# Side-chain swaps in a nanobody designed against YusZ

The target is the oxidoreductase YusZ from *Paenibacillus larvae*.

Target sequence: MEVNFFGTVAVTKEVLPFMREQGRGKIVLISSISGRVGFPSLAPYAASKFALEGFAESLRHEASPLGIDIILIEPGPFQTGIWEKSISSAQDRIAHSCLKKETARLEKEIRKSAASAGNPMDVIEILLQSLRAKHPKLRYTVGKGIRPTLAAKAFFPWRSFEKIVQRMLSKD

Starting nanobody, numbered sequentially: QLQLVESGGGLVQAGGSMRLSCAASGSGFTVLMGWHRQAPGKQRELVAAIYNSYKYYDDSVKGRFTISRDNTKNTVYLQMNSLKVEDTAVYYCARLVQLALIVLYWGQGTQVTVSS

The two are predicted to dock like this:
Amino acid sequence: MEVNFFGTVAVTKEVLPFMREQGRGKIVLISSISGRVGFPSLAPYAASKFALEGFAESLRHEASPLGIDIILIEPGPFQTGIWEKSISSAQDRIAHSCLKKETARLEKEIRKSAASAGNPMDVIEILLQSLRAKHPKLRYTVGKGIRPTLAAKAFFPWRSFEKIVQRMLSKD
Amino acid sequence: QLQLVESGGGLVQAGGSMRLSCAASGSGFTVLMGWHRQAPGKQRELVAAIYNSYKYYDDSVKGRFTISRDNTKNTVYLQMNSLKVEDTAVYYCARLVQLALIVLYWGQGTQVTVSS
């Protein structure tokens, strides 16, 4: 949590005065579906991404009147990891995301998602989309199944959504 | 200290060519570089962007403008051919930088004026 989230706050505080003076700016945060939905074995990761989501949402209310766009990109967990590897060298992310090997079914779903994830261009395409938009959305999701999962969380009572998540993880 | 220095603007007749350049300095990983423009009374719009070998162009400049990048110097170029009066604008270099988050930085802009 500390490095991802508090580093984001510190950099935001550093750049906002400059953007305010220009009357324009864009700040893009790479979040995750794990910032919207908690999954088993990902609790510390999800907590940091939930904090990032709350920070961005609150900041957007303050920044938009100043002409500053706050934008979240929400890939699946492995798509977020692929982006992060393209920025730095590679292997530690995968080892970290496997904190509980006993949860083999979750690992299997993550590997299936990674096999279908594609490359960093998914994030680049969304970045370009956000740069082209006059009034970019707060949130841009990346990946199959992300939007239906978010819709289910928003629509169903927690007990029903909890069962949906358990069924997704038990298919294997 | 992040800086973007544009050069190459000026006056050109319609049908002419011009090359803009932008040197980026400072810390952070450059994700994208590109060019935006703002015509009088209009909002700033994305013209072209480059990520590695991938290039984006707005429909209004496709086939006429070419973006390129010198990876060793963090410098981006915009070759503008077959210029039209409607291309008249202030052209801003843009850099998307990955720090703890992705931040868009702008240059000060360079005026391009296309006369008929």

All structures and binding outcomes are computed predictions, with no experiment behind them.

## Y105N

Binder Tyr105, in CDR3, grazes target Val15. Relative to the starting baseline, Y105N is predicted to make the nanobody a far poorer binder. The variant has no reliable pose. Losing so light a contact hardly explains the drop, but the ring may also support the loop.

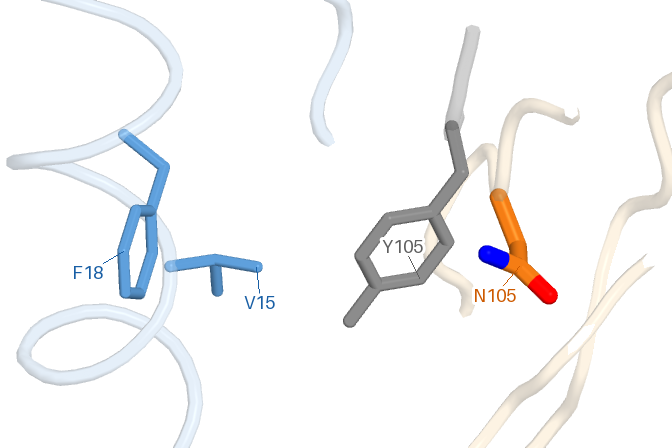
Y105N beside target Val15 and Phe18, with the old side chain gray, the new one orange and target residues blue. These views use one predicted model apiece and draw its polar contacts as dashes; the discussion ignores those that don't recur across predictions.

## Y105W

This swap enlarges the same ring beside target Val15. Modelled binding is essentially unaltered, and Tyr105 stays. Trp105 rests against target Val15 and Phe18. Together with Y105N, this suggests that a large aromatic side chain matters here and that either ring serves.

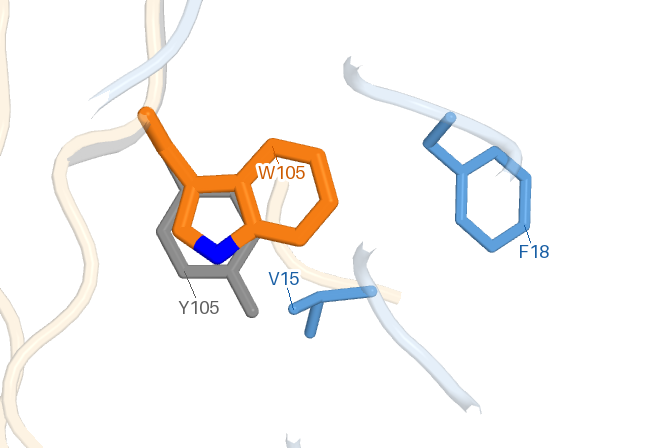
Y105W beside target Val15 and Phe18, with the old binder superposed on the new pose.

## Y51K

Binder Tyr51, in CDR2, lies against Met121 and Ile124 on a target helix. The Y51K variant is expected to bind more weakly than the baseline. It cannot be placed with confidence, possibly because a charged amine suits this nonpolar patch poorly.

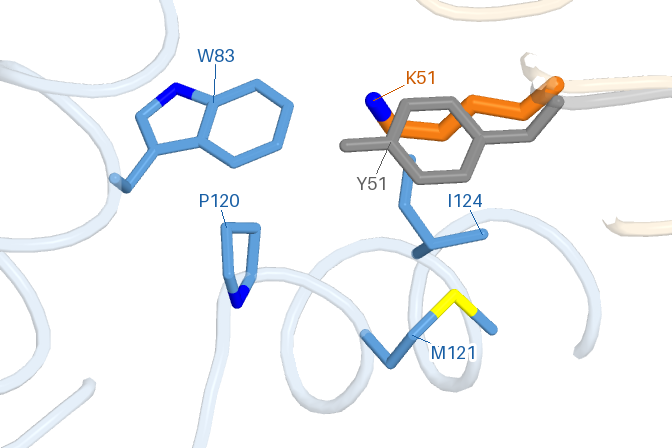
Y51K, superposed on the earlier pose, near target Trp83, Pro120, Met121 and Ile124.

## Y56I

Binder Tyr56, in CDR2, touches target Leu128 and Arg132 and hydrogen-bonds to the latter. Relative to the baseline, Y56I yields a roughly equivalent predicted binder and is not kept. Ile56 retains only Leu128, while binder Phe29 gains target Ala90, Gln91 and Ile94. These gains may offset the loss, or the hydrogen bond may contribute little.

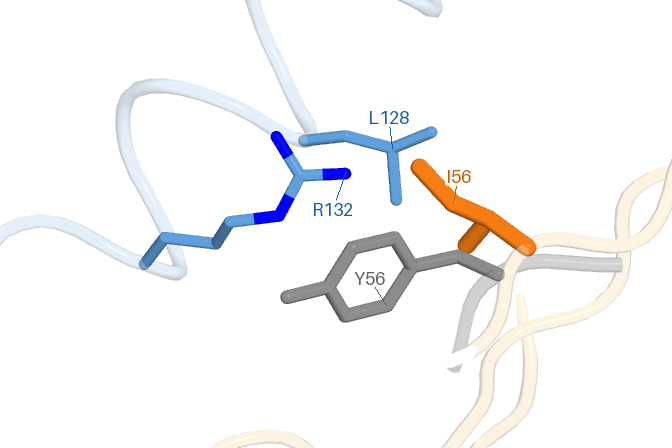
Y56I beside target Leu128 and Arg132.

## I102L

Binder Ile102, in CDR3, pairs its backbone with target strand residue Val28 and contacts Val28, Ile30 and Leu127. Modelled binding improves with I102L, which becomes the baseline. Leu102 keeps the same partners, while binder Leu96 moves from target Leu131 to Leu127 and binder Leu104 loses Leu131. Branching farther from the backbone may fit this hydrophobic site better.

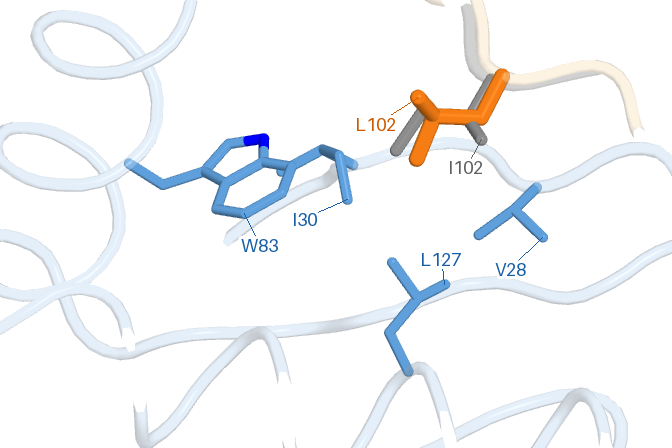
I102L among target Val28, Ile30, Trp83 and Leu127.

## A100G

Binder Ala100, in CDR3, sits against target Gly7 and Val11. The A100G variant is expected to bind more strongly than the baseline and replaces it. Gly100 only skims target Thr8 and Gln91.

Elsewhere, target Arg111 gains contact with binder Phe29 and a backbone hydrogen bond involving binder Thr30, although it also nears the like charge of binder Arg69. Binder Val31 and Tyr56 lose target Trp83 and Leu128, respectively. Glycine's backbone freedom plausibly lets the loop settle differently.

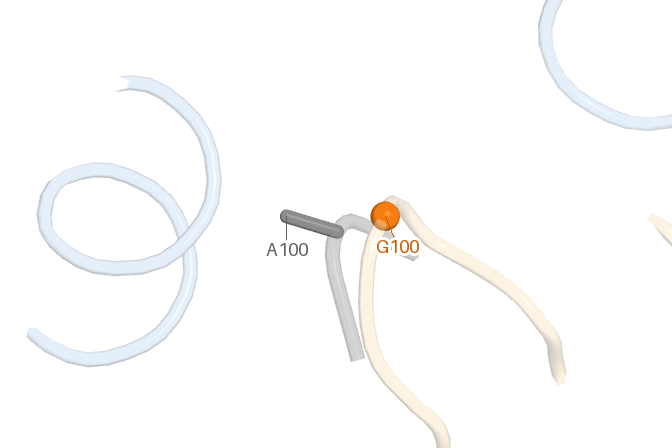
A100G, with the old binder superposed on the new pose and no target residue close enough to draw.

## L101P

Binder Leu101, in CDR3, spans target helix residues Thr8 and Val11 and strand residues Ile27 and Leu29. Relative to the baseline, L101P gives a better predicted binder and is carried forward. Pro101 touches only Thr8 and Val11. Its ring restricts the backbone, which may favor the bound loop shape enough to outweigh the lost packing.

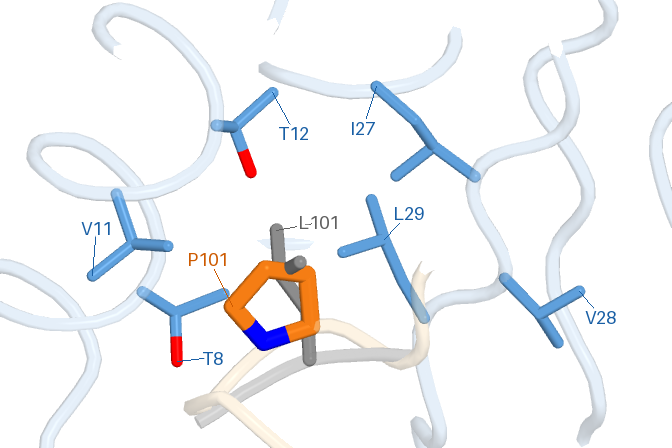
L101P near target Thr8, Val11, Thr12, Ile27, Val28 and Leu29.

## L99I

Binder Leu99, in CDR3, contacts target Val11. Computed binding for L99I is about unchanged, so leucine remains. Ile99 also meets Val11, suggesting that the branching pattern matters little here.

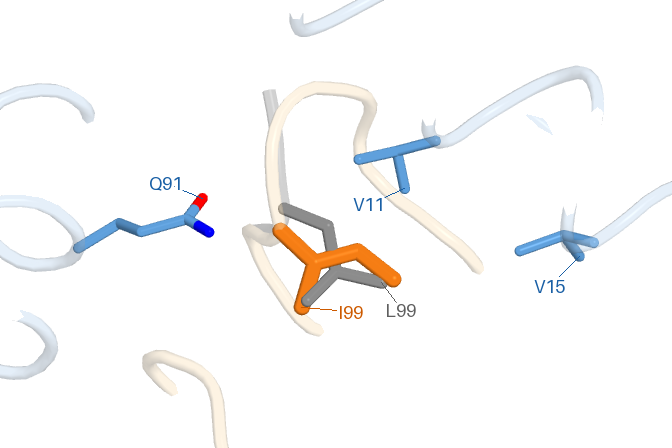
L99I near target Val11, Val15 and Gln91, with the old binder superposed on the new pose.

## L104K

Binder Leu104, in CDR3, rests on target Lys26, and their backbones are hydrogen-bonded. The L104K variant is expected to bind far more weakly than the baseline. Lys104 keeps the backbone pairing, touches target Leu131 and hydrogen-bonds to its backbone.

However, the pose shifts. Although binder Leu96 regains Leu131, binder Phe29 loses target Ile87, and binder Arg44 and Trp106 lose target Arg24. Accommodating a positive charge near Lys26 may cost more than the new bond returns.

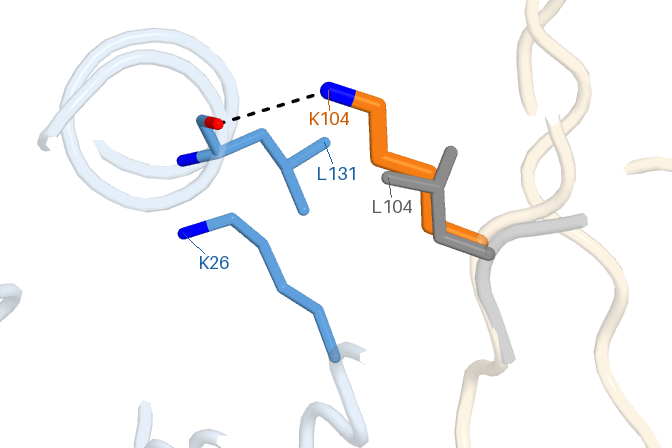
L104K beside target Lys26 and Leu131.

## L32I and Y56D

Binder Leu32, in CDR1, contacts target Leu127 and Leu128, and binder Tyr56 currently contacts target Leu128 and Arg132. Relative to the baseline, L32I with Y56D makes a better predicted binder, and both swaps are kept.

Ile32 adds target Ile124, while Asp56 keeps Leu128 and forms a salt bridge with Arg132. That arginine also gains a salt bridge with binder Asp58 and a backbone hydrogen bond involving binder Leu46. Binder Gln43 loses target Lys134. Broader helix coverage and charge pairing could both help, but neither swap is tested alone.

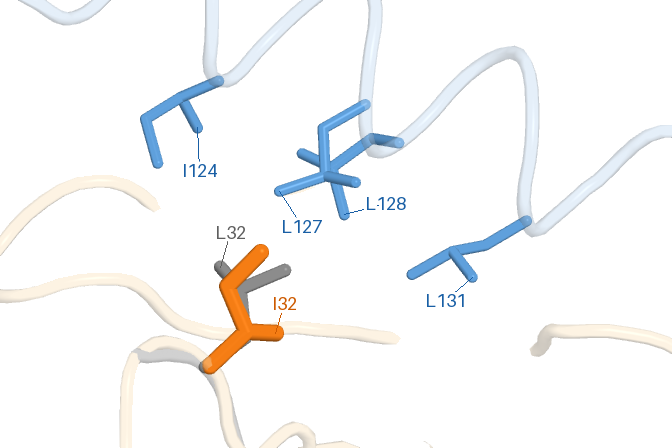
L32I against target Ile124, Leu127, Leu128 and Leu131.

## L102I

Binder Leu102, still paired with the target strand, now touches Val28, Ile30, Trp83 and Leu127. Modelled binding is impaired on returning to isoleucine. Ile102 keeps the backbone bond but loses Leu127, while binder Gln43 and Leu96 regain target Lys134 and Leu131, respectively. Leucine wins in both backgrounds, which points to a preference for its shape.

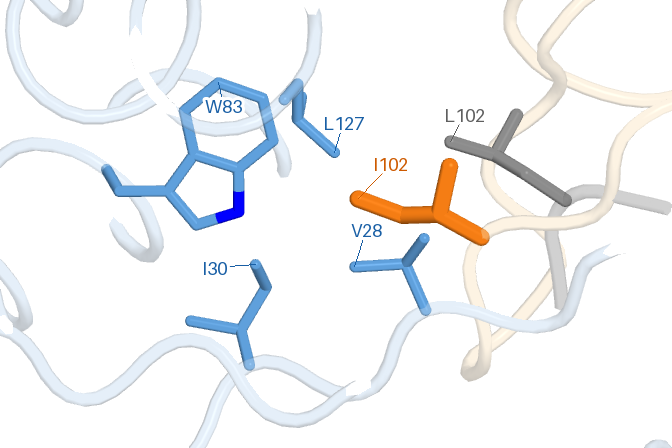
L102I among target Val28, Ile30, Trp83 and Leu127.

## Q98A

Binder Gln98, in CDR3, makes marginal contact with target Ile87. The Q98A variant is expected to bind on par with the baseline and is not adopted. Ala98 only brushes target Ile87 and Gln91, so the glutamine side chain appears dispensable.

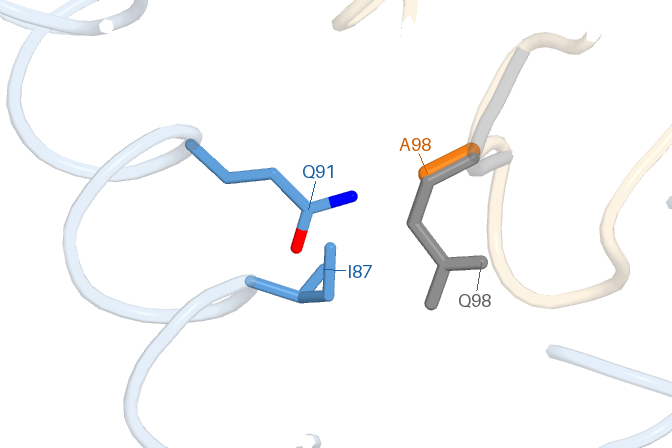
Q98A near target Ile87 and Gln91, with the old binder superposed on the new pose.

## V103F

Binder Val103, in CDR3, lightly touches target Val15, Met19 and Lys26. Relative to the baseline, V103F produces a poorer predicted binder. Yet Phe103 packs against target Val11, Thr12, Val15, Met19 and Ile27, and contacts with target Leu131 and Lys134 return elsewhere. The contacts do not explain the decline, though the ring may crowd the neighboring strand pairing.

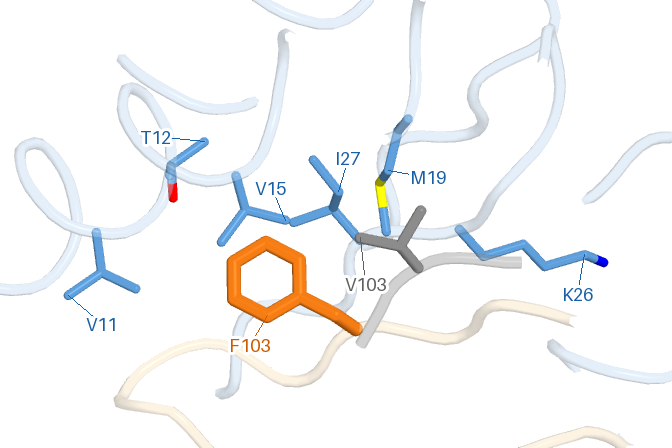
V103F among target Val11, Thr12, Val15, Met19, Lys26 and Ile27.

## L99W

This swap puts a bulky ring where binder Leu99 meets target Val11. Computed binding stays about the same, and the baseline stands. Trp99 still contacts only Val11, and binder Gln98 gains a hydrogen bond to target Ser88. The position seems to tolerate nonpolar side chains of varied size.

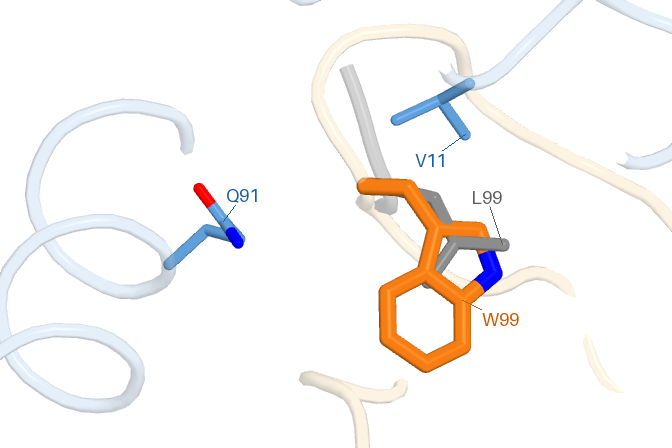
L99W near target Val11 and Gln91, with the old binder superposed on the new pose.

## P101N

Binder Pro101 sits on target Thr8 and Val11. The P101N variant is expected to show weaker binding than the baseline. Asn101 keeps those contacts, reaches target Ile27 and Leu29, and hydrogen-bonds to Thr12. Like leucine, it touches more than proline yet fares worse, consistent with a benefit from backbone restraint. Placing an amide among nonpolar residues may add a penalty.

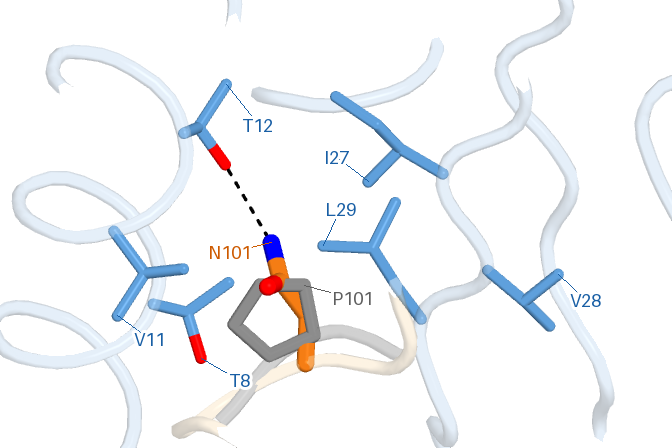
P101N near target Thr8, Val11, Thr12 and Ile27 to Leu29, with the old binder superposed on the new pose.

## Q98D

This swap introduces a negative charge where binder Gln98 grazes target Ile87. Modelled binding is impaired, so glutamine stays. Asp98 has only glancing contact with target Ile87 and Ser88. Since alanine is tolerated, the cost may come from an unpaired carboxylate near the interface.

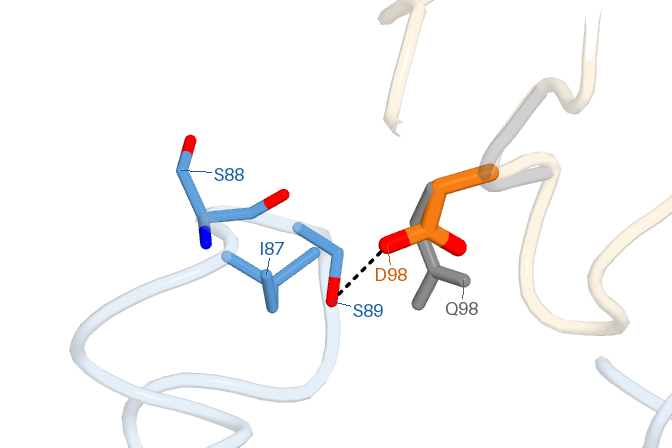
Q98D near target Ile87, Ser88 and Ser89.

## The resulting design

The best design carries L32I, Y56D, A100G, L101P and I102L. Its interface is modelled with confidence, and its predicted binding is far better than that of the starting nanobody.

Final sequence: QLQLVESGGGLVQAGGSMRLSCAASGSGFTVIMGWHRQAPGKQRELVAAIYNSYKDYDDSVKGRFTISRDNTKNTVYLQMNSLKVEDTAVYYCARLVQLGPLVLYWGQGTQVTVSS

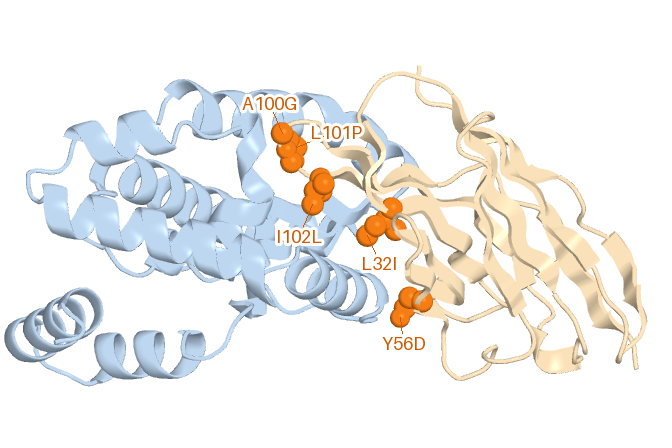
The final complex, with the target pale blue, the binder pale orange and side chains that differ from the start as orange spheres.

The predictions favor a CDR3 that runs along the target strand, with the backbones of binder residues 102 and 104 bonded to target Val28 and Lys26. Leucine suits both positions, preceded by glycine at 100 and proline at 101. Position 103 prefers valine to phenylalanine, 105 appears to need an aromatic ring, and 99 accepts several nonpolar shapes.

On the target helix, the nonpolar face from Met121 to Leu128 is covered by binder Ile32, Tyr51, Tyr54 and Leu96. Binder Asp56 and Asp58 pair with target Arg132, although the benefit of Asp56 is seen only alongside Ile32.

The predictions disfavor lysine at binder positions 51 and 104, aspartate at 98, asparagine at 101 and 105, and isoleucine at 102. They also argue against choosing side chains merely for added contact, since at 101 and 103 the residue that touches less of the target fares better.